The starting design was a 93-residue minibinder that, as modelled, laid two long helices along the helices of the ESAT-6-like protein EsxT from Mycobacterium tuberculosis.

Target sequence: MNADPVLSYNFDAIEYSVRQEIHTTAARFNAALQELRSQIAPLQQLWTREAAAAYHAEQLKWHQAASALNEILIDLGNAVRHGADDVAHADRRAAGAWAR

Starting sequence: MSPAERRRLAERLLREMRAAGRISRRELAELRALIRAFKRWDRRVERGEFPSDEEAARELRRLAREADRLLETAGRDAREWTRLVREYNRVRA

Computed backbone of the complex, before any changes:
Amino acid sequence: MNADPVLSYNFDAIEYSVRQEIHTTAARFNAALQELRSQIAPLQQLWTREAAAAYHAEQLKWHQAASALNEILIDLGNAVRHGADDVAHADRRAAGAWAR
Amino acid sequence: MSPAERRRLAERLLREMRAAGRISRRELAELRALIRAFKRWDRRVERGEFPSDEEAARELRRLAREADRLLETAGRDAREWTRLVREYNRVRA
């Protein structure tokens, strides 16, 4: 009974499950980020001008962190979609070829 | 690399990818808890439960800083998840 050990187990099913986890998690993070934004945006009506300015500084920081996370989640999704392309691209850069 | 070594590496990377997924889902649950805390803050303001606007503002800033820290941590963990996926893709190819 001879089978290539790497090729004898079904990576396709496991990889599909991981792809679904990534897409689901990224979508849920993005929805949560949008909900957080909506909760923070209307809170300024209760503050002095000094308190509002301090809050705006904190709001800017979380906006930057949320945007950075969103970009990373997009990159994660791209890595899943372009799996063979990522490996082929690295090989082709070394060999001067591209397209897979 | 031998076929057996390649298989062991692929199996390890899949385990690490699923572990990174569990970490990110935990962080999502933490983010949702923070959203609930912001909603509780809003209700306390509506009900006049803070002693002053200053105390309400202080609590809001605390929640925002906690959210910033969580998003930064989640960003680092999502980058590691991405690195593992890319390494797995190289091994699989």

On the binder's first helix, L14, M17, L28, L31, I35, F38 and W41 followed a largely hydrophobic strip running from target F11 to L43. The second helix ran back alongside, placing L60 against target W47, L71 against target L33 and W62, and V85 against target A79 and V80. Salt bridges reached target D12, E15, E21, E35 and E58. All structures here, and every gain, loss or lack of change, were computed rather than measured.

Round 1 introduced A10→Y, K39→Y and A93→L, and predicted binding was weaker than for the starting design. Binder K39 had formed a salt bridge with target E35. The tyrosine gave this up, hydrogen bonding instead to the backbone of target Q39 and resting on L43 and L46. Binder Y10 reached target I14 and E15, while position 93 remained marginal. The binder also adopted a different pose, suggesting that the larger side chains did not simply add to the existing fit. The mutations were discarded.

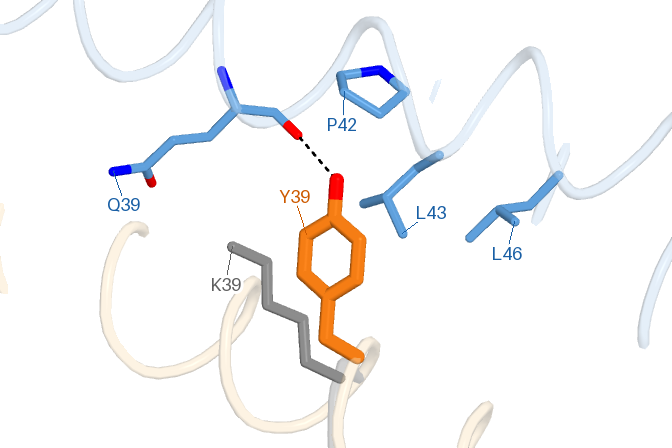
Binder K39→Y (old side chain gray, new orange) with target Q39, P42, L43 and L46 (blue), the old binder superimposed on the new pose. In every panel, a dashed line is a polar contact in that particular model; only those that persist from model to model count as bonds in the text.

Round 2 combined F38→Y with D53→F and produced a large predicted loss. Binder F38 had lain against target L36 and I40, and D53 had only grazed target L46 and W47. The variant could not be placed reliably on the target, so no new contacts could be read. A hydroxyl can be costly among aliphatic side chains, and replacing an aspartate near the start of a helix can destabilize it, but neither explanation was isolated. The starting design remained the running best.

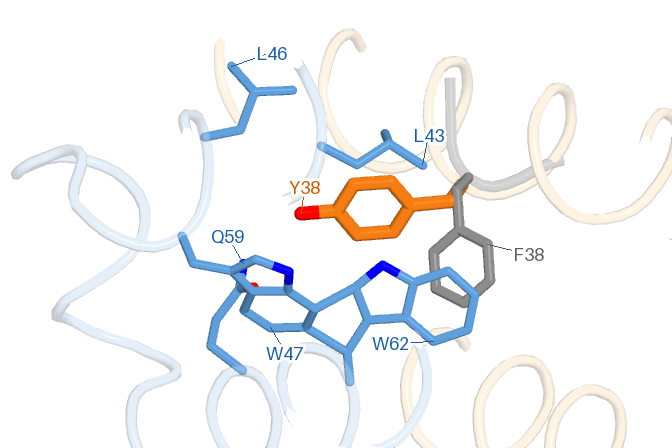
Binder F38→Y with target L43, L46, W47, Q59 and W62, the old binder superimposed on the new pose.

In round 3, P3→R and V45→Y were together expected to enhance affinity. Binder V45 had made no lasting contact, whereas the longer tyrosine reached target L46, extending the hydrophobic interface at the end of the first helix. Binder R3 found no consistent partner, which made position 45 the likelier contributor. Although the salt bridge from binder R65 to target E58 disappeared, this variant became the running best.

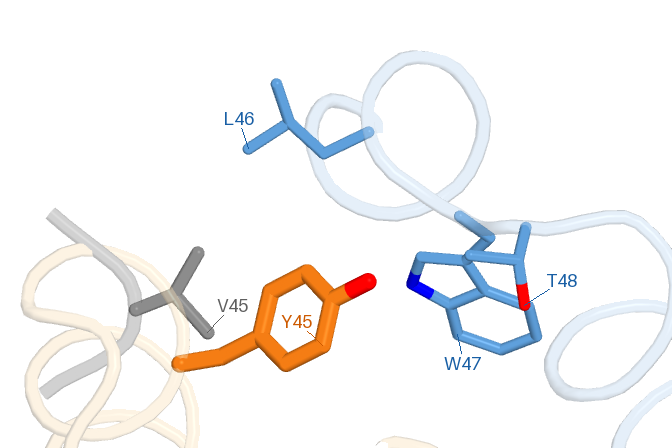
Binder V45→Y with target L46, W47 and T48.

Round 4 tested E11→F and Y88→K, which weakened predicted binding. Binder Y88 had rested against target F11, E15 and R19 and hydrogen bonded to E15. Lysine formed a salt bridge with that glutamate but no longer touched target R19. At binder position 11, phenylalanine kept the contact with target F11 and added L7. A flexible lysine may have been a poor substitute for a broad ring, although either mutation could have been responsible. Neither was kept.

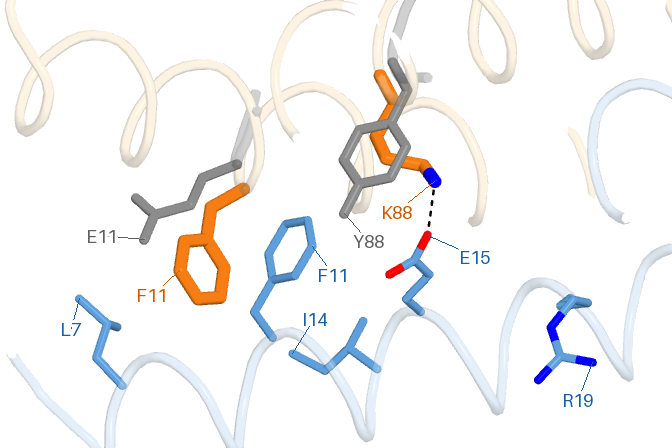
Binder Y88→K and E11→F with target L7, F11, I14, E15 and R19.

Round 5 brought Y45→F, A64→F and W81→G, for a predicted gain. Binder A64 had scarcely reached the target, but phenylalanine there engaged target I40, E58, Q59 and W62, apparently filling unused space between the chains. Binder F45 stayed on target L46 without the hydroxyl. Losing W81 removed the packing against target I22 and T25 and most of that against L76, and glycine generally destabilizes helices. F64 was therefore the most plausible source of the gain. All three mutations were carried forward.

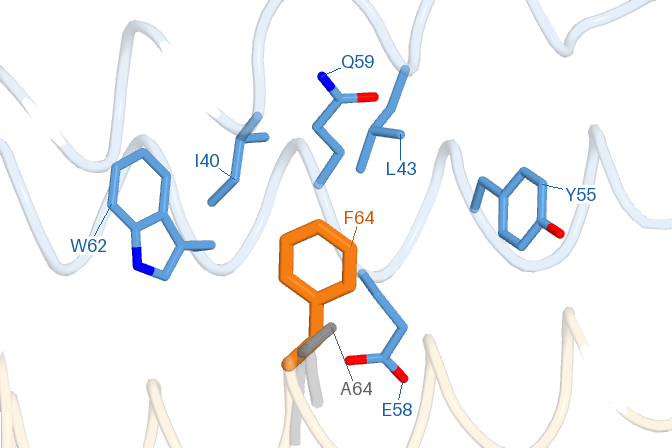
Binder A64→F with target I40, L43, Y55, E58, Q59 and W62.

With F64→K, A74→I and R92→N in round 6, predicted binding was far weaker. No dependable arrangement of the complex emerged, leaving only the former contacts as clues. Lysine put a charge where binder F64 had met the nonpolar target I40 and W62. Isoleucine added bulk where A74 had fitted against target F29 and L69, and asparagine lacked the charge with which R92 had paired with target D12 and E15. Any of these could have contributed, and the running best was retained.

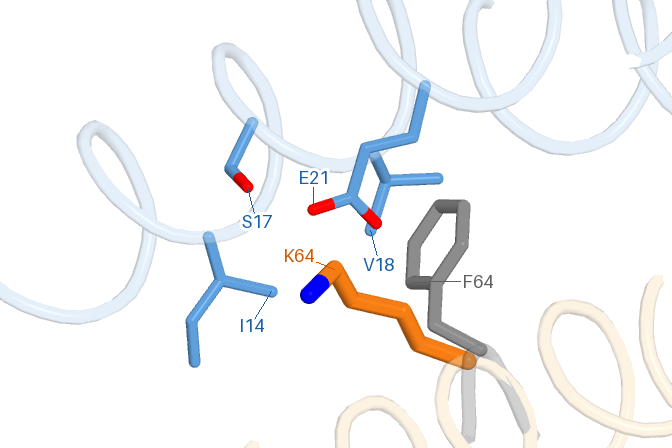
Binder F64→K with target I14, S17, V18 and E21, the old binder superimposed on the new pose.

Round 7, R7→L with R32→K, left predicted binding essentially unchanged. Binder position 7 exchanged a contact with target W98 for contacts with target L7 and F11, while binder L14 lost its hold on F11. One hydrophobic contact may thus have merely replaced another. Binder position 32 had little to do with the target as either arginine or lysine. The pair was not adopted.

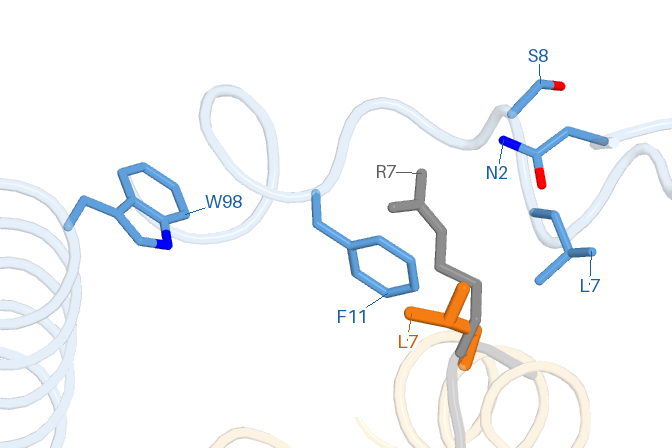
Binder R7→L with target N2, L7, S8, F11 and W98.

Round 8 paired T82→I with Y88→F, with no appreciable effect on expected affinity. Isoleucine settled against target I72, D75 and L76, which threonine had only brushed. Binder F88 lost the hydrogen bond to target E15 but lay against F11, E15 and R19. Taken with round 4, this suggested that the ring at position 88 mattered more than its hydroxyl. The running best stayed as it was.

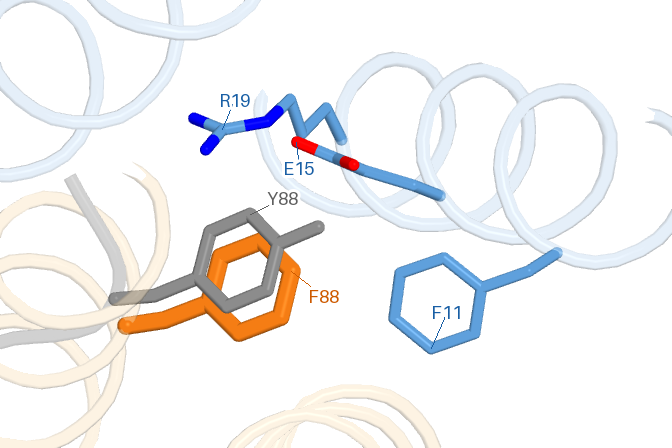
Binder Y88→F with target F11, E15 and R19.

In round 9, R25→Q and D68→I gave a slight predicted gain. Binder position 25 traded a salt bridge with target E21 for a hydrogen bond and packing with target T25. Binder D68 had paired with target K61 but also sat near the negative charge of E58; isoleucine instead lay against target E58, K61 and W62. Binder R61 and R65 both gained salt bridges to target E58, possibly because the neighbouring carboxylate was gone. Both mutations entered the running best, with their separate shares unresolved.

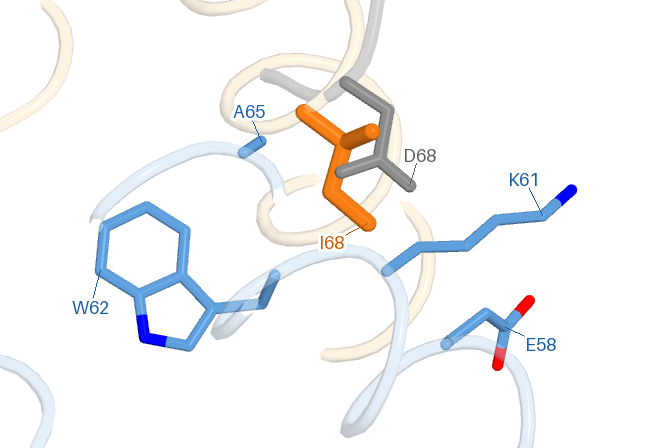
Binder D68→I with target E58, K61, W62 and A65.

Round 10 comprised D42→E, E49→D and L71→F, and predicted binding was about the same. Binder F71 met the same target residues as leucine had, namely L33, W62, A65, A66 and L69, so the site seemed to accept a ring without rewarding it. The longer E42 reached target L43 while binder W41 shifted from target L43 and L46 to W47. Binder loop position 49 stayed out of the interface. None of the three was retained.

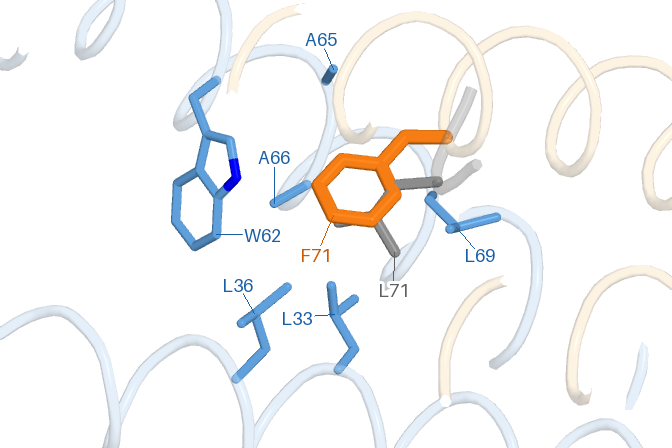
Binder L71→F with target L33, L36, W62, A65, A66 and L69.

The mutations of round 11, A67→S and I68→T, were predicted to be neutral. Binder S67 replaced alanine's nonpolar contact with target W62 by a hydrogen bond, and T68 only skimmed the surface that isoleucine had covered. Either the new bond offset the lost packing or that packing had been worth little. The running best kept A67 and I68.

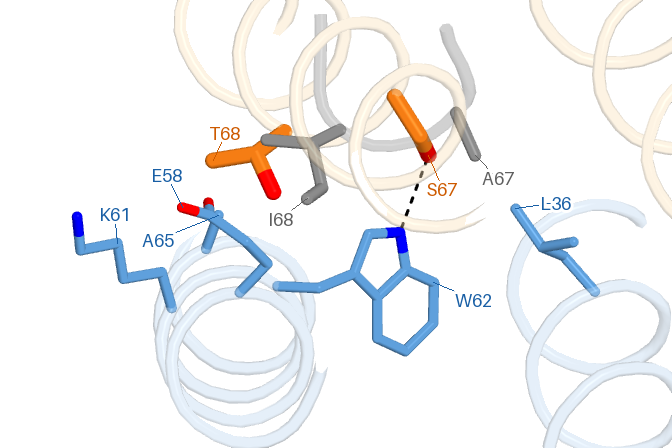
Binder I68→T and A67→S with target L36, E58, K61, W62 and A65.

Round 12 introduced F38→Y, W41→F and L71→Y, and expected affinity hardly moved. Binder Y38 remained on target L36 and I40, added Q39 and L43, and hydrogen bonded to the Q39 backbone. Position 41 moved from target L43 and L46 to W47, and Y71 preserved the contacts of leucine. The tolerance of Y38 here pointed to D53→F as the likelier cause of the predicted loss in round 2, although the surrounding sequence now differed. The variant was set aside.

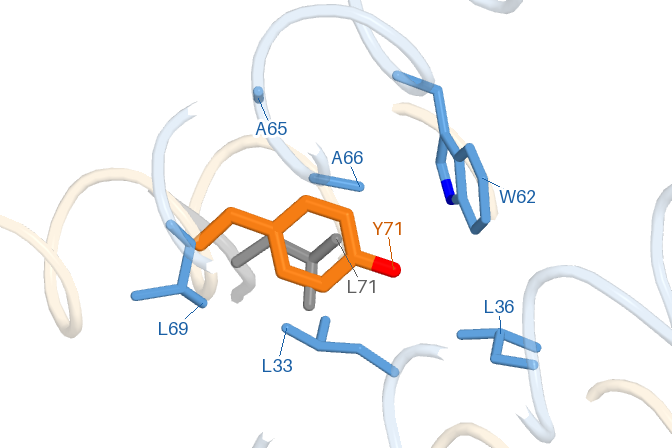
Binder L71→Y with target L33, L36, W62, A65, A66 and L69.

In round 13, K39→R and F45→Y yielded neither a clear predicted gain nor a loss. Arginine reproduced lysine's salt bridge with target E35 and its contact with Q39, and tyrosine rested on target L46 as phenylalanine had. Each mutation preserved what appeared to be the relevant chemistry, a positive charge in one case and a ring in the other. The running best was unchanged.

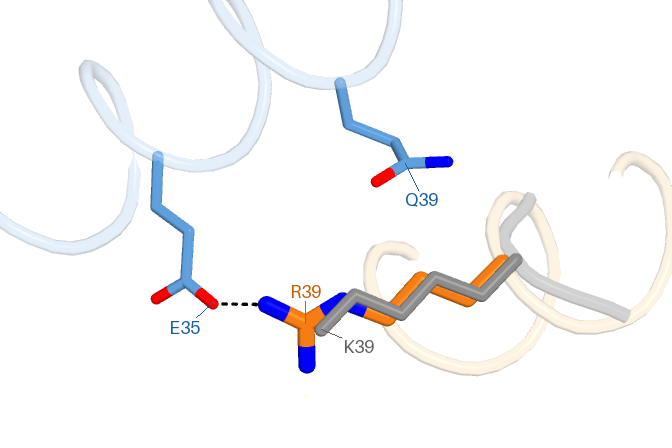
Binder K39→R with target E35 and Q39.

Round 14 combined R7→E, S24→V and I68→D, and predicted binding was comparable to that of the running best. Binder V24 made firmer contact with target T25 and F29 than serine had, while Q25 lost its interactions with target T25. Position 7 remained peripheral. The restored D68 touched target K61 and again sat near E58. As in round 11, isoleucine appeared dispensable at position 68, though V24 may have masked a cost. These mutations were not kept.

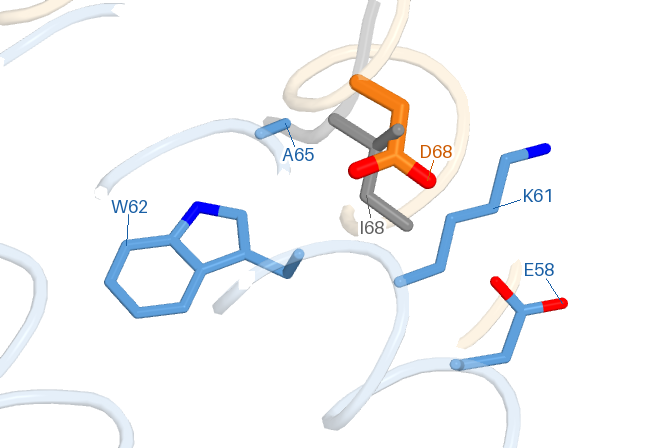
Binder I68→D with target E58, K61, W62 and A65.

The best design overall came from round 9 and was predicted to bind far more strongly than the starting design, through a confidently modelled interface. It carried P3→R, R25→Q, V45→F, A64→F, D68→I and W81→G.

Final sequence: MSRAERRRLAERLLREMRAAGRISQRELAELRALIRAFKRWDRRFERGEFPSDEEAARELRRLFREAIRLLETAGRDAREGTRLVREYNRVRA

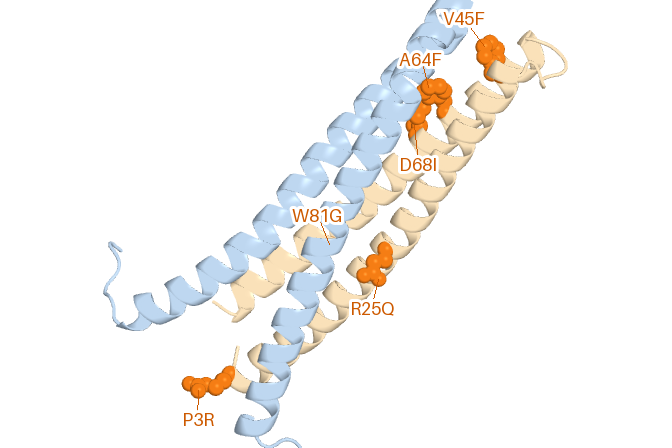
The final complex, with the target pale blue, the binder pale orange and side chains that differ from the start as orange spheres.

Overall, the predictions favored a long hydrophobic face across both binder helices, built on L14, M17, L28, L31, I35, F38, W41, L60, L71 and V85. The clearest predicted gains accompanied aromatic rings where small side chains had fallen short of the target: phenylalanine or tyrosine at 45 against target L46, and phenylalanine at 64 against target I40, W47 and W62. Binder position 71 accepted leucine, phenylalanine or tyrosine, position 88 accepted either of those rings, and any preference for isoleucine at 68 was weak.

Around this face, the favored designs matched the target's acidic residues with basic ones: binder R18 and R22 for target E21, lysine or arginine at 39 for E35, R61 and R65 for E58, R86 for D75, and R92 for D12 and E15. The predictions disfavored variants that put lysine in place of the rings at 64 or 88, removed the charge at 39 or 92, or introduced phenylalanine at 53 or isoleucine at 74. Each of these changes came with other mutations, so they remained cautions rather than individually established effects.